Mutating a minibinder against a DnaB-like N-terminal domain protein

The target is a DNA helicase DnaB-like N-terminal domain-containing protein from unclassified Acidobacteriota.

Target sequence: MPTREEILATEAKVLQAMCAGTPEGTVWDQGMLLLGAYPFQDVIHQLIFDTLQEINTDLPAVIRQQLAARLTRKGFPAVDTEKFLAASVLAGEEAVALMKKLREWSRGEVRPDATVR

Starting minibinder sequence: MSSEENFYKFLYGLFSNIPFFEKEYKKKGKSIDDVLYELADALLEELDIDPEEFEDIDLDDEEEQEKLIKKYGKAYQKVIIDFYEKLRSD

Modelled complex:
């Protein structure tokens, strides 16, 4: 079972890979596909993902140009975007594997039948 | 009327387009108006906001909105994040 700290660190690595790309290229499309319904545990992480969705491009130069400005317009002027815009060292396959882990972990935190109300 | 109404419209413009906010307050059976009243109260309490700053502002101008957000900076962001986390945990 992952700790909250492990989950948050994994969320950050995946977002960094989506923002800056990997050495093999962008994983933005894979991130949108795999994490579109994933409930990010950190509020800032959720904001970044939603903003990437709105920018709607996999080009790191455009993401770098727009991310902080869009977050500011949403009411979040003090997000440390540089840590997500820094070059990712993950291989593309590693980034996708982490995205799948996040999805897996969220299923383990939410009971499949959801019968308790 | 003019300054208080513009402050409310300012908040409405910021938060009406954040889908995860909507998801959370709807889970609690709240309307956006309920949430904005509570948020406005939290902002006025925690920040030294002069409502008259909003009297003559053009709220359709994104640059004017951005100026106001930046003026209050990190403190504004902290209040909003704390408000969201409280909403989530309720």

All structures and outcomes described here are computed predictions, and none is an experimental measurement.

1. Mutating binder asparagine 17 to leucine, in helix 1, is predicted to leave binding about the same. Asn17 has no steady partner, while Leu17 forms a backbone hydrogen bond to target Lys74. Nearby, binder Leu14 and Ile18 gain contact with target Gly75 and Phe76, respectively. These additions bring no clear benefit, and the starting design remains the baseline.

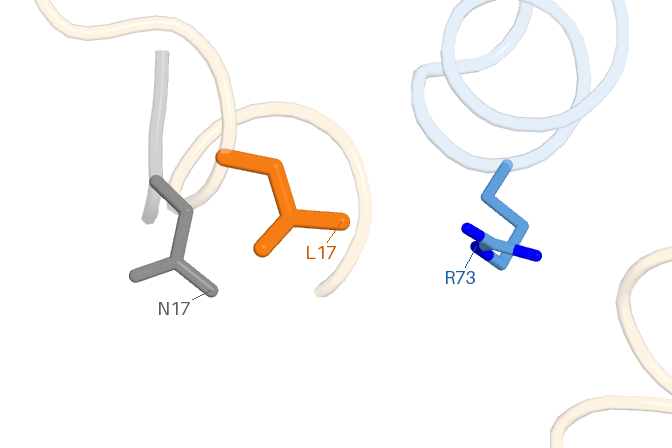
Asparagine 17 to leucine near target Arg73, with the old side chain in gray, the new one in orange and the target in blue. The close-ups each come from a single predicted structure, whose polar contacts are dashed; the discussion ignores those that don't recur across predictions.

2. Changing binder phenylalanine 20 to valine, in helix 2, is predicted to weaken binding. The Phe20 ring lies against Val43, Gln46 and Leu47 on a target helix, whereas the mutant cannot be placed reliably. Valine is probably too short to cover that surface, and it offers no polar group in exchange. The baseline keeps Phe20.

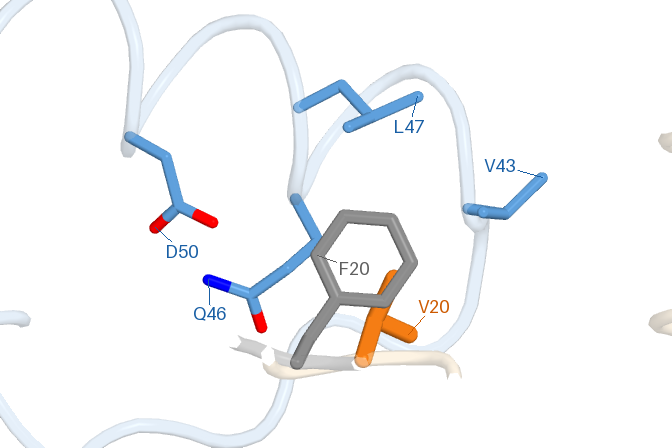
Phenylalanine 20 to valine, with target Val43, Gln46, Leu47 and Asp50.

3. This mutant changes binder leucine 14 to glutamine, phenylalanine 20 to serine and lysine 74 to glutamate, and is predicted to improve binding greatly. In helix 1, Leu14 only grazes the target, but Gln14 rests against target Lys74 and Gly75 and hydrogen-bonds to the Gly75 backbone. Ser20 gives up the ring's contacts with target Val43 and Leu47, keeps Gln46 and adds a hydrogen bond to Asp50. Binder Ile18 now meets target Leu47, perhaps replacing some of the lost nonpolar cover. In helix 6, binder Glu74 touches target Ala78 as the lysine did. The new hydrogen bonds are a plausible source of the gain, though no mutation is isolated. All three enter the baseline.

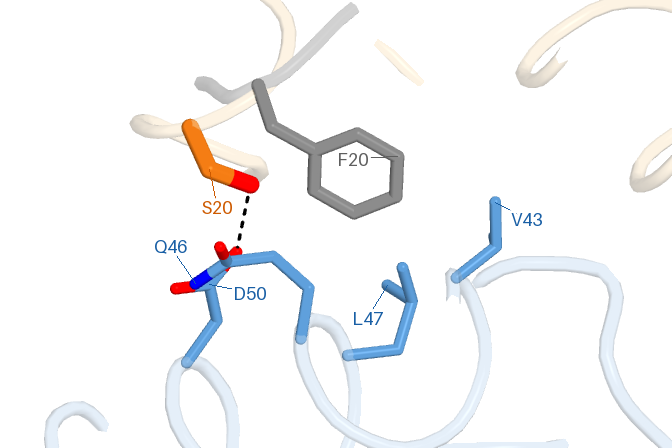
Phenylalanine 20 to serine, with target Val43, Gln46, Leu47 and Asp50.

4. On this baseline, binder asparagine 17 to leucine is computed to be roughly neutral. Asn17 skims target Glu54 and Lys74, and Leu17 skims only Glu54. The leucine seems to find little surface to bury, and it is not carried forward.

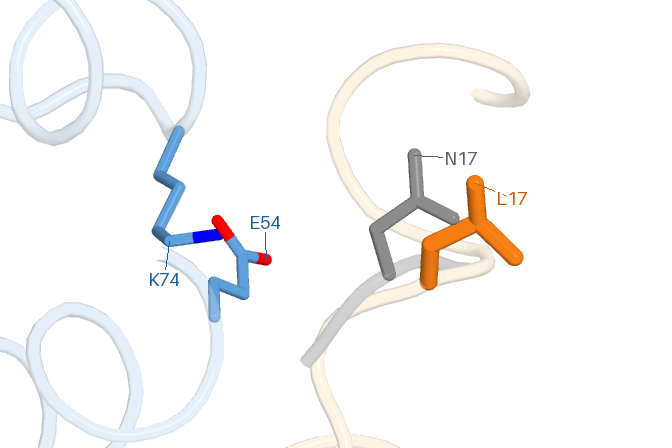
Asparagine 17 to leucine beside target Glu54 and Lys74.

5. Mutating binder serine 20 to glutamate is predicted to impair binding severely. Ser20 touches target Gln46 and hydrogen-bonds to Asp50, while the mutant has no dependable bound arrangement. A hydroxyl can donate a hydrogen bond to aspartate, but glutamate would bring a longer side chain and a like charge, so repulsion and crowding are likely causes. Ser20 stays.

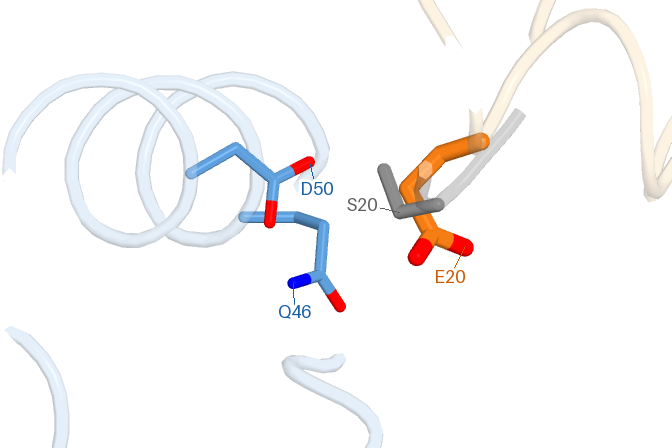
Serine 20 to glutamate, with target Gln46 and Asp50.

6. In helix 6, binder isoleucine 80 to lysine is predicted to strengthen binding. Ile80 contacts only target Phe76. Lys80 keeps that contact, adds target Gly75 and hydrogen-bonds to the backbone of target Lys74. Lysine appears to suit this spot because its hydrocarbon stem can lie along the ring while its amine reaches a carbonyl at the end of a target helix. Elsewhere, binder Pro19 meets target Asp50, while binder Glu62 and Arg88 lose their packing against target Arg73 and Val43, respectively. This mutant becomes the baseline.

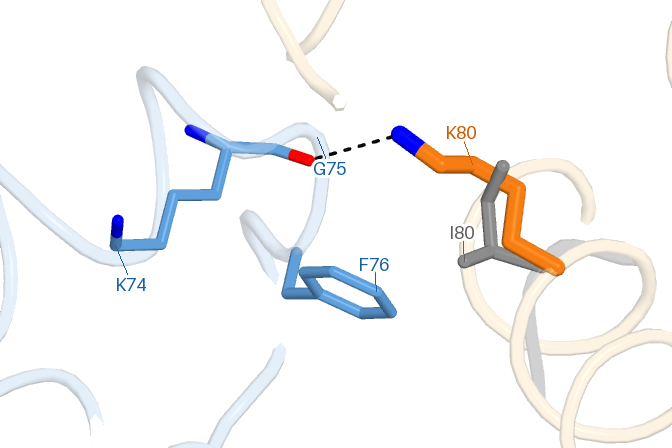
Isoleucine 80 to lysine, with target Lys74, Gly75 and Phe76.

7. Together, binder phenylalanine 15 to methionine, glycine 73 to methionine and lysine 80 to tyrosine are computed to be strongly unfavorable. Position 15, in helix 1, has no lasting target contact either way. In a binder loop, Met73 lies against target Gly75 and Pro77, where glycine only brushed Pro77. Tyr80 touches target Val43 and Phe76 but loses the hydrogen bond to the Lys74 backbone, and binder Gln77 loses its bond to the backbone of target Ala78. Binder Glu66 and Lys70 also lose contacts. The added bulk may displace the binder from the target loop, though the cause cannot be assigned to one mutation. The baseline is unchanged.

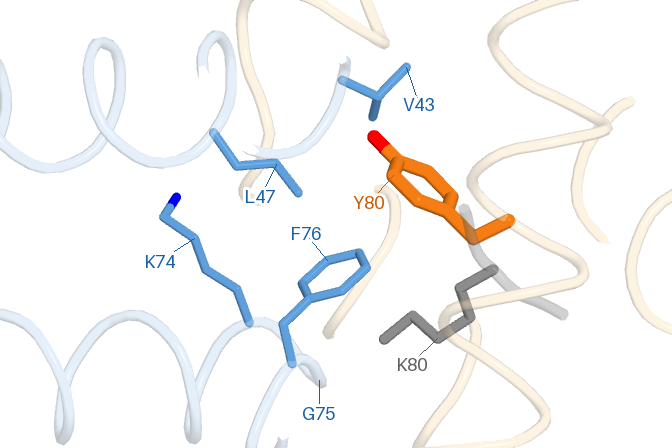
Lysine 80 to tyrosine, with target Val43, Leu47, Lys74, Gly75 and Phe76.

8. This mutant changes binder serine 20 to valine, glutamate 62 to phenylalanine and glutamate 85 to leucine, and is predicted to diminish binding sharply. In the baseline, Ser20 hydrogen-bonds to target Asp50, Glu62 in helix 5 grazes target Arg73, and Glu85 in helix 6 touches target Val43. The mutant's placement is too uncertain to give new contacts. All three mutations replace polar groups with hydrocarbon, and losing the serine hydroxyl is one plausible cost. None is kept.

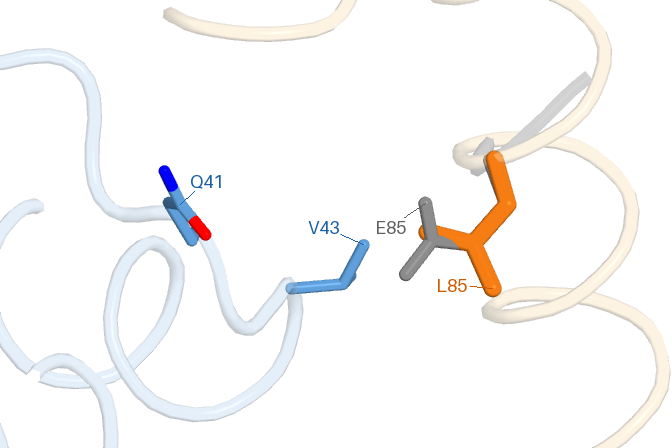
Glutamate 85 to leucine near target Gln41 and Val43, with the mutant laid onto the baseline's pose.

9. Changing binder isoleucine 18 to valine, lysine 80 to arginine and tyrosine 84 to tryptophan is predicted to make little difference to binding. The loop residue Ile18 touches target Leu47, Lys74 and Phe76, and the shorter Val18 retains only Lys74. Arg80 hydrogen-bonds to the backbones of both target Lys74 and Gly75. In helix 6, Trp84 extends the tyrosine's contact with target Val43 to Gln46 and Leu47. Gains and losses may cancel, and the baseline stands.

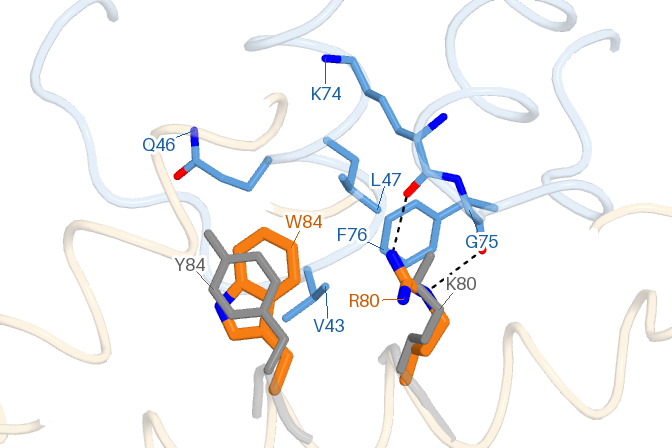
Lysine 80 to arginine and tyrosine 84 to tryptophan, with target Val43, Gln46, Leu47, Lys74, Gly75 and Phe76.

10. With Lys80 in place, binder asparagine 17 to leucine leaves predicted binding essentially level. Both residues form a backbone hydrogen bond to target Lys74, and leucine also leans on target Arg73. Meanwhile, target Asp50 loses its contact with binder Pro19 and its backbone hydrogen bond with binder Ser20, which may offset the addition. The baseline retains Asn17.

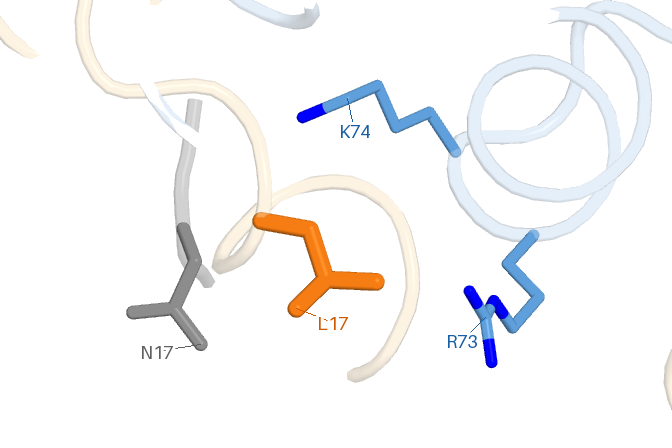
Asparagine 17 to leucine, with target Arg73 and Lys74.

11. Together, binder asparagine 17 to leucine, leucine 43 to isoleucine and glutamate 66 to aspartate are predicted to boost binding. Leu17 behaves as in mutant 10, and binder position 43, in helix 3, has no steady target contact before or after. In helix 5, Glu66 simply rests against target Arg73, whereas Asp66 forms a salt bridge with it and touches target Thr72. Binder Glu62 also regains its packing against Arg73. Since Leu17 alone is neutral, a better-placed carboxylate is an attractive explanation, although Ile43 or a combined effect could contribute. All three mutations join the baseline.

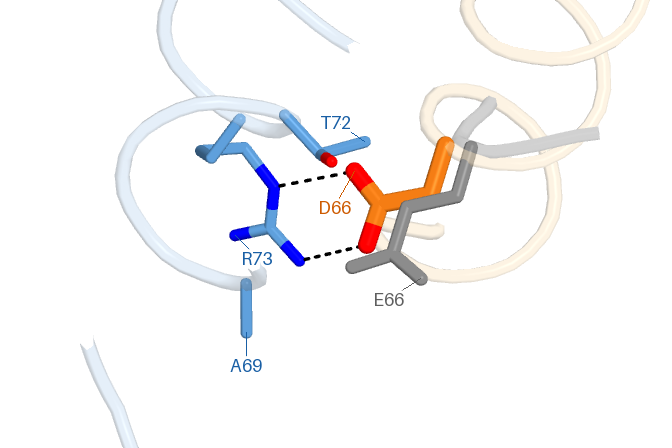
Glutamate 66 to aspartate, with target Ala69, Thr72 and Arg73.

12. Mutating binder leucine 17 to tryptophan, isoleucine 18 to valine and arginine 88 to threonine is predicted to weaken binding greatly. In the baseline, Leu17 and Ile18 between them cover target Leu47, Arg73, Lys74 and Phe76. Arg88, in helix 6, touches target Val43 and hydrogen-bonds to the backbones of target Phe40 and Gln41. No reliable complex emerges for the mutant. Threonine probably cannot span the distance arginine does, while tryptophan may crowd its site and valine may underfill its own. The mutations are dropped.

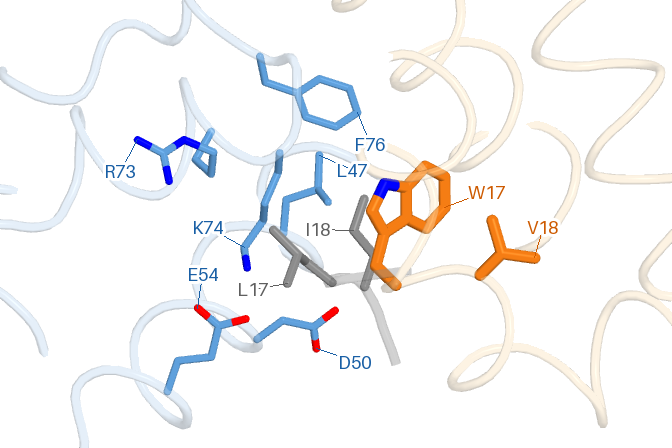
Leucine 17 to tryptophan and isoleucine 18 to valine, overlaid on the baseline's pose, with target Leu47, Asp50, Glu54, Arg73, Lys74 and Phe76.

13. The combination of binder phenylalanine 15 to valine, tyrosine 84 to glutamate and glutamate 85 to methionine is computed to be highly unfavorable. Phe15 lightly touches target Phe76, and Tyr84 and Glu85 both sit against target Val43. The mutant's position on the target is unresolved. Replacing a ring with a charge beside a nonpolar valine is a likely cost, and shrinking Phe15 might disturb the binder's own packing. The baseline holds.

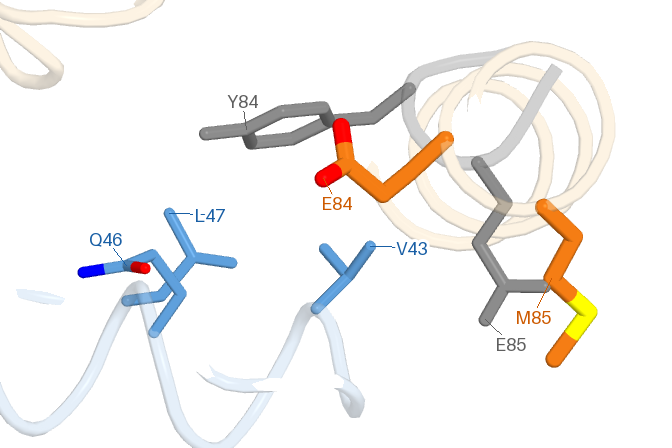
Tyrosine 84 to glutamate and glutamate 85 to methionine, superimposed on the baseline's pose, with target Val43, Gln46 and Leu47.

14. This mutant changes binder glutamine 14 to leucine, serine 20 to alanine and aspartate 66 to glutamate, and is predicted to impair binding severely. In the baseline, Gln14 lies against target Lys74 and Gly75, Ser20 hydrogen-bonds to target Asp50, and Asp66 pairs with target Arg73. The mutant yields no trustworthy contacts to compare. Alanine is small but lacks the hydroxyl, which hints that size is not all that matters at position 20, although the two returns to starting residues may share the blame. None is carried forward.

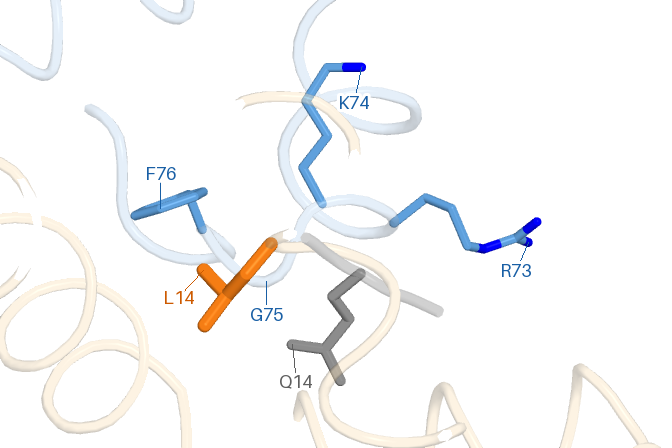
Glutamine 14 to leucine, laid onto the baseline's pose, with target Arg73, Lys74, Gly75 and Phe76.

15. Binder glutamate 62 to aspartate is computed to have no appreciable effect on binding. Either residue touches target Arg73 and forms a salt bridge with it, suggesting that this position accepts an acid of either length. The baseline keeps Glu62.

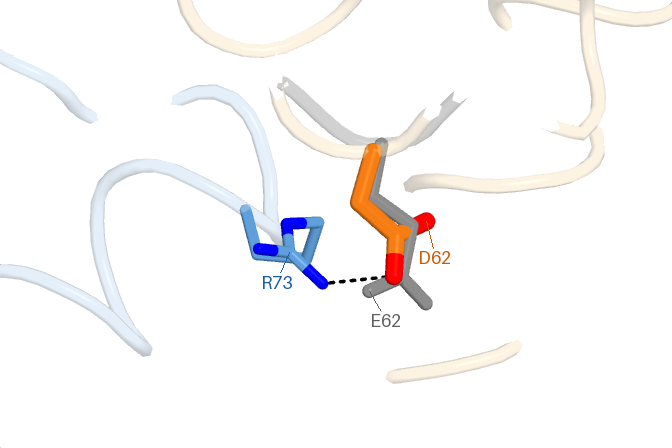
Glutamate 62 to aspartate beside target Arg73.

16. Changing binder leucine 17 to alanine, glycine 73 to asparagine and tyrosine 84 to lysine is predicted to diminish binding greatly. Leu17 leans on target Arg73, Gly73 brushes target Pro77, and Tyr84 covers target Val43. The mutant cannot be positioned with confidence. As in mutant 13, a charge replaces the ring at 84, and as in mutant 7, the loop glycine gains a side chain. Either could matter, as could trimming Leu17. The baseline does not change.

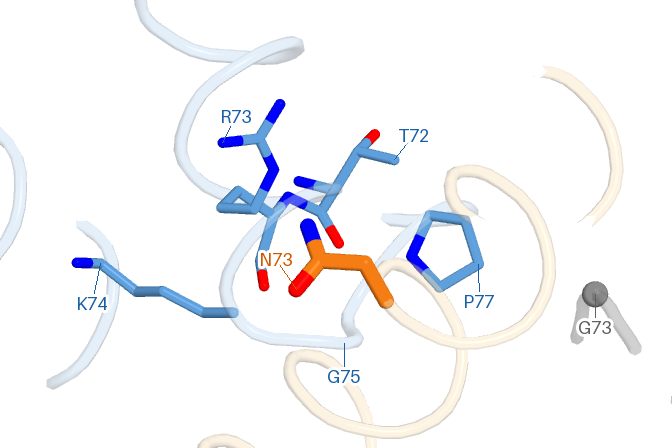
Glycine 73 to asparagine, overlaid on the baseline's pose, with target Thr72, Arg73, Lys74, Gly75 and Pro77.

The best design is mutant 11, which has a confidently modelled interface and is predicted to bind far better than the start. It differs from the start by Gln14, Leu17, Ser20, Ile43, Asp66, Glu74 and Lys80.

Final sequence: MSSEENFYKFLYGQFSLIPSFEKEYKKKGKSIDDVLYELADAILEELDIDPEEFEDIDLDDEEEQDKLIKKYGEAYQKVKIDFYEKLRSD

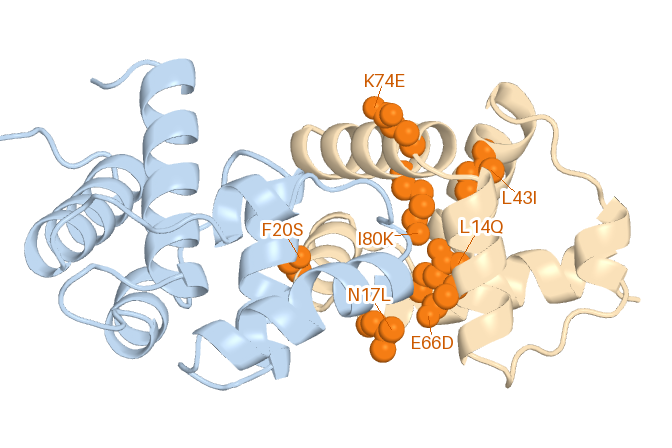
The final complex, with the target in pale blue, the binder in pale orange and the side chains that differ from the start as orange spheres.

The predictions favor a binder that surrounds the target's helix end and loop from Thr72 to Val79 and offers hydrogen bonds to its backbone. Binder Lys80 is the clearest case, and arginine there is tolerated in one combination. Binder Gln77 bonds to the backbones of target Ala78 and Val79, with binder Gln14 and Ile69 adding close contact along the stretch. Binder Arg88 similarly reaches the backbones of target Phe40 and Gln41.

Over target Val43, Ile44, Leu47 and Phe76, the predictions favor nonpolar cover from binder Ile18, Ile81 and an aromatic residue at 84. For the charged sites, they favor a small hydrogen-bond donor, serine, at binder position 20 facing target Asp50, and acids at binder positions 62 and 66 facing target Arg73. Either acid serves at 62, while aspartate appears preferable at 66.

The predictions most directly disfavor glutamate or valine at binder position 20. On weaker evidence from combined mutations, they also argue against a charge at 84, tyrosine at 80, a short residue at 88 and replacing the binder's loop glycine at 73.